How do you cover a stretch of helices rich in greasy side chains while satisfying the polar groups scattered among them? That is the problem posed by this site on an AraC family transcriptional regulator from Blautia. Nonpolar surface gains from being shielded from water, but an amide or carboxylate buried along with it needs a partner.

Here is the target: MLGAIPGGLDIEKTYQLIDLYVQECERMQTIESVKSLQYAMIQDFCRRTGDIRIPEGISSEVYSCMNYIRGHINEPINIEDVAKQIHRSSSYTMKCFKDELGINMGAYITRCKLEEAKSLLTYSDKSLAEIADYLCFSSQSYFQNVFKKKYNVTPMQYRKQTQHLQNTQ

And here is our starting point, an 85-residue minibinder that meets it with two helices: QLTEEEERALMRELGDDFVRESFRNFEMLVRYEREERRRRKDDDDDDDERLLFRLVRAAFYLTAILYIYYVEAYAAIERRNERRR

Every structure and effect we discuss comes from computation, and none from experiment. We compare each design with the baseline, the best one so far.

We begin with E49Q, Y61H and Y67E, under which predicted affinity moves sharply downward. In the baseline, the binder's Y61 hydrogen-bonds to target E26, its Y67 rests on target T14 and F45, and its E49 only grazes target I31. A charge beside F45 is a plausible culprit, but the model finds no reliable placement for this design, so we cannot inspect the damage.

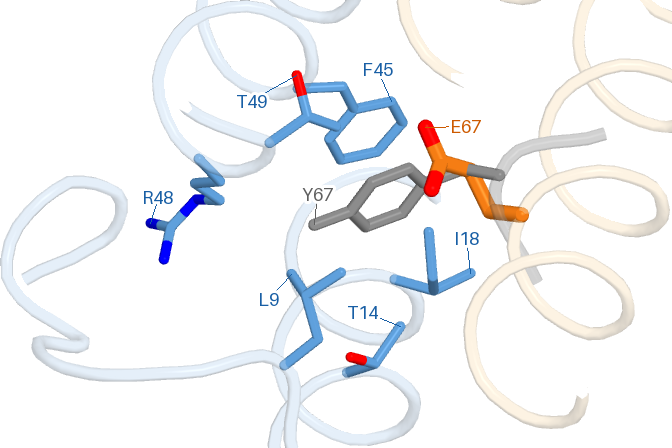
Y67E laid onto the baseline pose near target T14 and F45, with the old side chain gray, the new one orange and target residues blue. These views use one predicted model apiece and draw its polar contacts as dashes; the description keeps to bonds found in a majority of the models.

In silico, F53N with Y74G should lower affinity greatly. The binder's F53 covers target Q29, T30, I31 and V34, whereas asparagine reaches only I31. Glycine at 74 all but loses target L9, and the binder shifts. Stripping rings from both ends of the second helix's binding face probably costs too much packing.

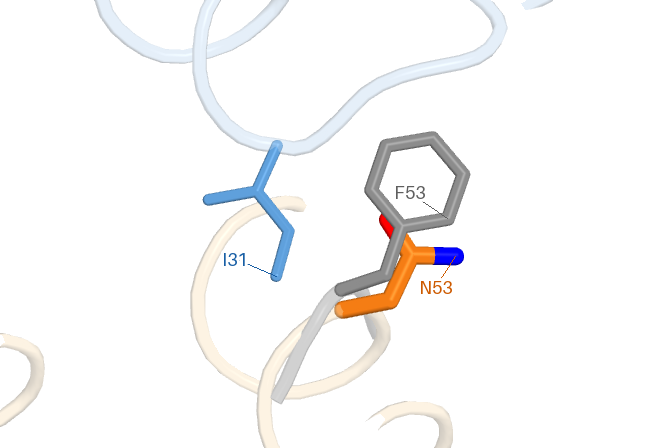
F53N beside target I31, with the old binder laid onto the new pose.

Provided F23E, F60V and Y67L are present, the binder's predicted hold loosens drastically. No trustworthy pose emerges. Three aromatic rings go at once, including the binder's F23, which lies on target Y39, I42 and C46. Glutamate seems ill suited to that nonpolar patch, though we cannot separate the mutations.

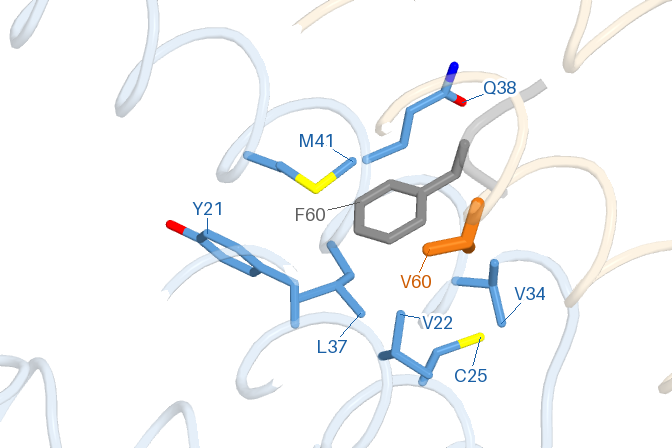
F60V among target Y21, C25, V34, L37, Q38 and M41.

Under D16E and F18A, modelled affinity falls steeply, again without a dependable pose. The binder's D16 merely brushes target R53, and glutamate keeps its charge. Alanine, however, removes the ring lying against target F45, which makes it the likelier cause.

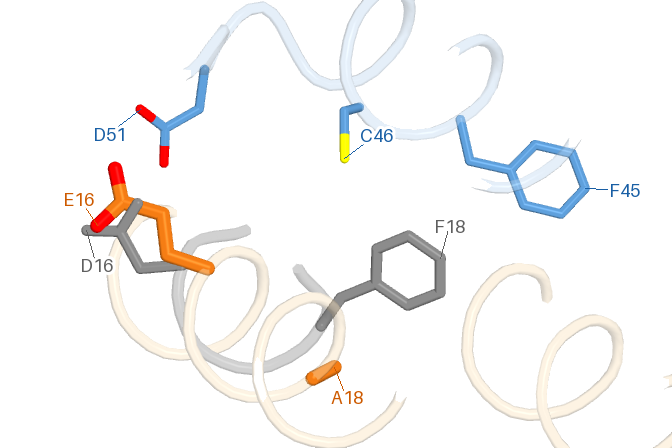
D16E and F18A laid onto the baseline pose near target F45, C46 and D51.

In silico, F26M, F53L and F60V together should raise affinity. Each new side chain touches less of the target: methionine keeps K35 and Q38, leucine keeps Q29, T30 and I31, and valine keeps C25, Q38 and M41. Meanwhile the binder's S22 gains a backbone hydrogen bond with target Q38, and its V19 reaches target I42 and I54. Perhaps slimmer, still nonpolar side chains let the helices settle better. F60V is evidently tolerable in this company, and all three mutations enter the baseline.

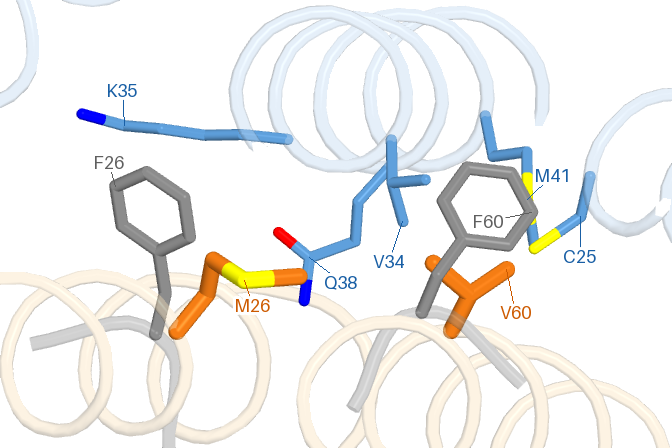
F60V and F26M with target C25, V34, K35, Q38 and M41, the old binder laid onto the new pose.

With L53E and A64P present, the hold is predicted to loosen severely, and the model cannot place the binder with confidence. Glutamate puts a charge where leucine covers target I31. Proline replaces the alanine facing target I18 and removes a backbone hydrogen-bond donor in mid-helix. Either could be enough.

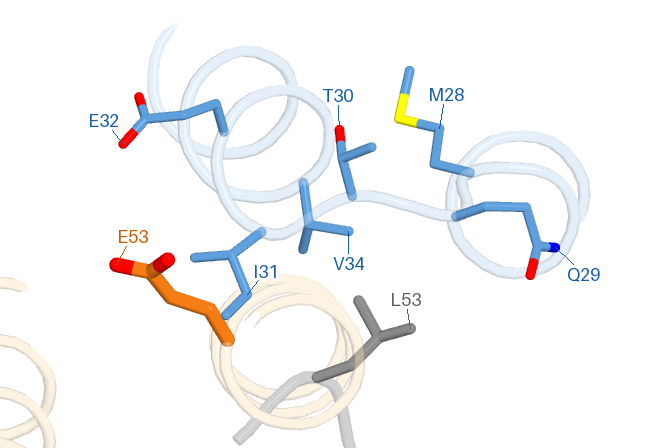
L53E laid onto the baseline pose near target Q29, T30 and I31.

Under Y67F, I68R and V71A, computed affinity moves downward. The pose shifts, and the ring at 67 trades target T14 and T49 for I18 while keeping F45. Arginine retains target Y15 and I18 and adds a salt bridge to target D19, but alanine loses valine's packing on target L9, I11 and T14. A new salt bridge does not guarantee a better design.

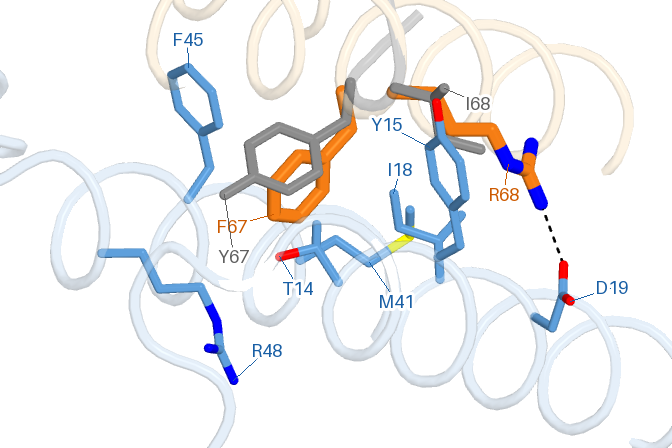
Y67F and I68R among target T14, Y15, I18, D19 and F45.

In silico, Y67F paired with E78Q should increase affinity. This time the phenylalanine keeps target T14 and F45, giving up T49 for I5 and L9. Glutamine at 78 meets target G3, where glutamate has no steady contact. Shedding a hydroxyl and a charge may help the binder lie against the target's largely nonpolar N-terminal loop. The credit belongs to the pair, and both join the baseline.

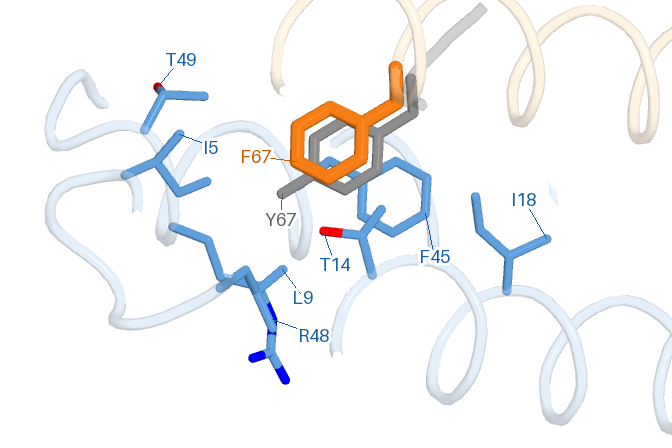
Y67F with target I5, L9, T14, F45 and T49.

Provided D16Q and F67L are present, the modelled hold loosens. Neutral glutamine gives up the salt bridge that the binder's D16 now makes with target R53, and touches target I52 instead. In a shifted pose, leucine contacts target I18 and F45 but misses I5, L9 and T14. Presumably it lacks the ring's reach.

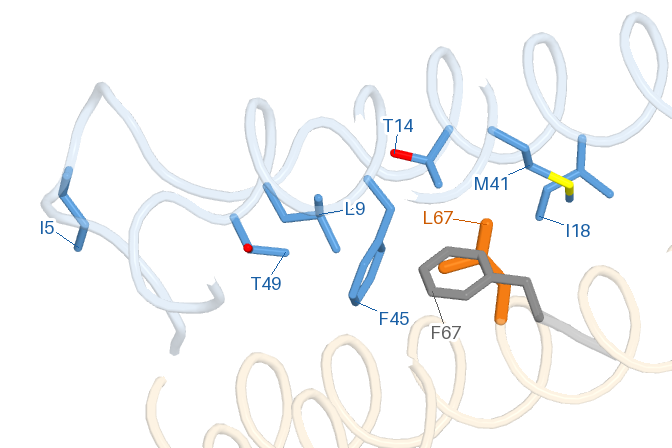
F67L among target I5, L9, T14, I18 and F45.

Under R8Y, Y61R and V71A, predicted affinity drops a long way. Position 8 has no lasting contact either way. Arginine at 61 stays on target V22 and replaces the hydrogen bond to target E26 with a salt bridge. Alanine at 71 barely reaches target I11, where valine fits against I5, I11 and T14, so lost packing is a reasonable suspect.

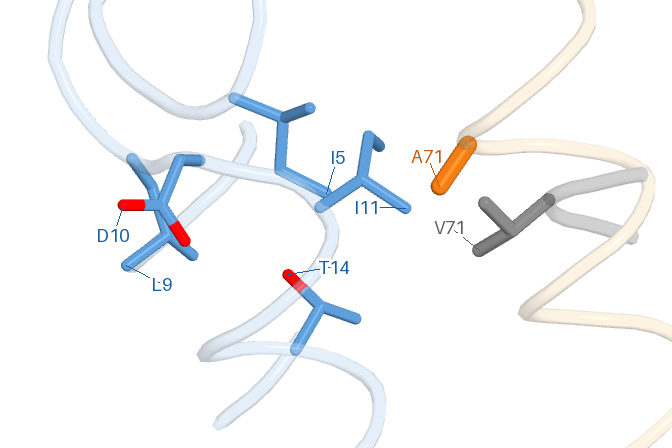
V71A near target I5, I11 and T14.

In silico, V56A with R57K should reduce affinity. Lysine preserves arginine's hydrogen bonds to the target backbone at E26 and M28, but alanine keeps only target V34 and loses I31. Elsewhere, the binder's D16 and Y61 lose their polar links to target R53 and E26. The cost may lie there or in the thinner cover over I31.

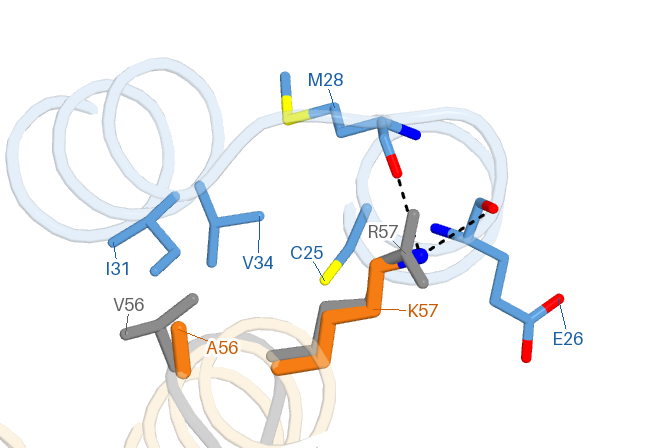
R57K and V56A with target E26, M28, I31 and V34, the old binder laid onto the new pose.

Given S22A and V71A, the hold is expected to loosen greatly. Alanine at 22 keeps the backbone hydrogen bond with target Q38 but leaves target I42, while alanine at 71 retains only target T14. The binder's F67 also loses target I5 and L9, suggesting that these neighbouring contacts support one another.

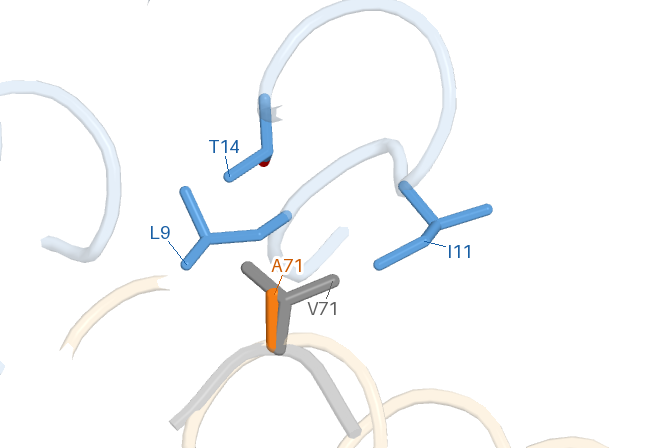
V71A near target L9, I11 and T14, with the old binder laid onto the new pose.

Under R8Y, S22A and R57K, computed affinity moves far downward. Position 8 remains out of contact, and lysine still bonds to the target backbone. Here alanine at 22 keeps target I42 but loses the bond to target Q38. The pose shifts, and the binder's F23 leaves target I54 and Y63. These modest changes do not fully explain so large a loss.

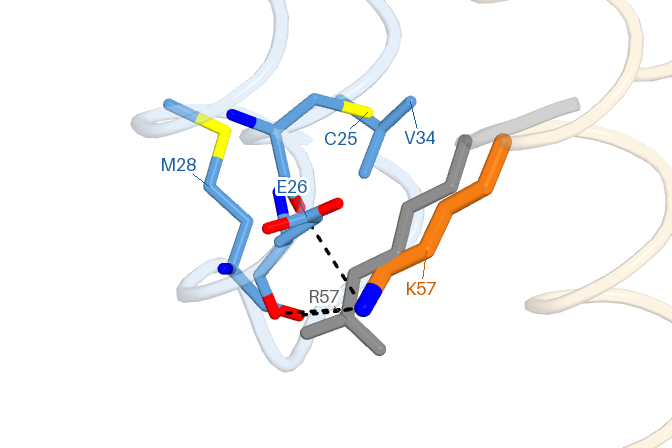
R57K with target C25, E26, M28 and V34, the old binder laid onto the new pose.

In silico, R12L, F18L and F23I should cut affinity sharply. Position 12 has only a glancing contact with target R53 to lose. But leucine at 18 lets go of target I42 and F45, and isoleucine at 23 scarcely touches target Y39 and I42, losing I54 and Y63 as the binder shifts. Being hydrophobic is apparently not enough here without the size and shape of the rings.

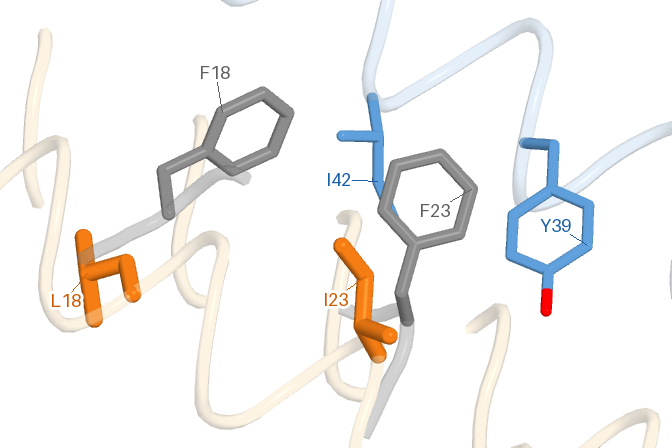
F23I and F18L with target Y39 and I42, the old binder laid onto the new pose.

Provided Y61R and Y70L are present, the predicted hold weakens. Arginine again forms a salt bridge with target E26, while leucine exchanges target I5 and T49 for I52. The binder's F67 loses I5 as well, so poorer coverage of that loop may outweigh anything the charge pair offers.

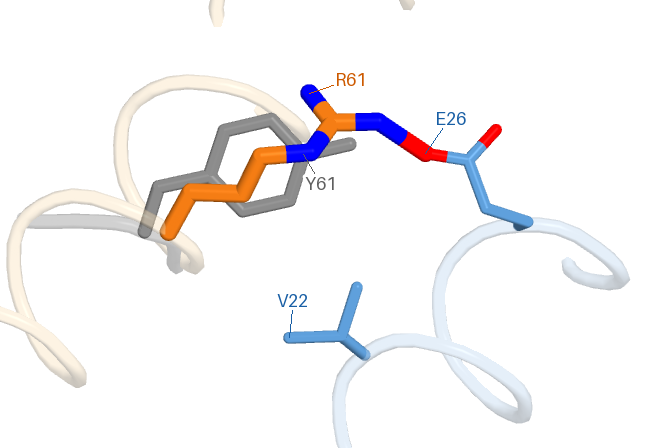
Y61R with target V22 and E26, the old binder laid onto the new pose.

Under R12Q, L53A and Y70N, modelled affinity falls heavily, leaving no credible pose. Beyond the faint contact at 12, these mutations shrink the side chains covering target Q29 and I31 at one end of the site and I5 and T49 at the other. Losing both probably leaves the second helix poorly anchored.

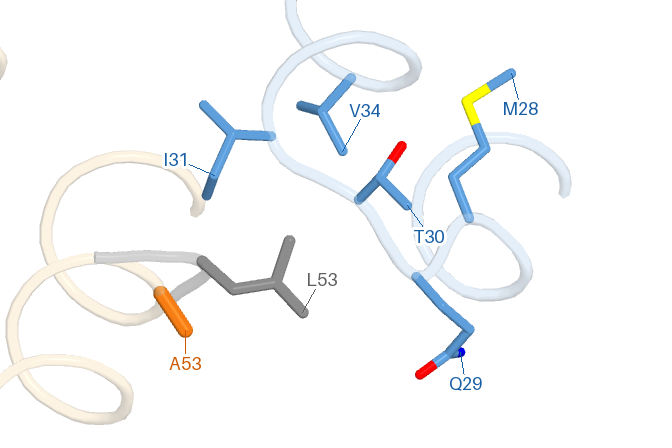
L53A laid onto the baseline pose near target Q29, T30 and I31.

Our best design therefore carries F26M, F53L, F60V, Y67F and E78Q. It is predicted to bind better than the start, with a confidently modelled interface: QLTEEEERALMRELGDDFVRESFRNMEMLVRYEREERRRRKDDDDDDDERLLLRLVRAAVYLTAILFIYYVEAYAAIQRRNERRR

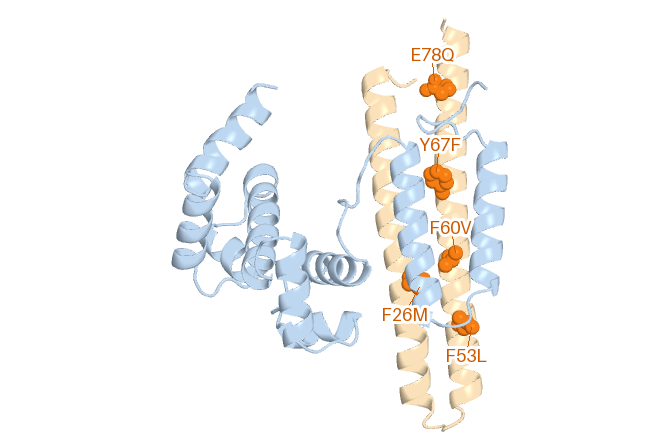
The final complex, with the target pale blue, the binder pale orange and side chains that differ from the start as orange spheres.

So what does this target want? Since the mutations always come in groups, we are reading patterns. On the binder's first helix, the predictions favor aromatic rings at 18 and 23 over target Y39, I42 and F45, serine at 22 beside target Q38, and aspartate at 16 opposite target R53. Around target I31, V34 and Q38, they favor moderately sized nonpolar side chains: methionine at 26, leucine at 53, and valine at 56 and 60.

Along the second helix, they favor keeping R57 and Y61 as partners for the backbone and side chain of target E26. Further on, they favor phenylalanine at 67, tyrosine at 70 and 74, valine at 71 and glutamine at 78, which together cover the target's N-terminal loop and the nearby T14 and F45.

What the predictions discourage is putting charges on the nonpolar patches, placing proline within a binding helix, trimming packed side chains to alanine or glycine, and giving up packing for the sake of a salt bridge.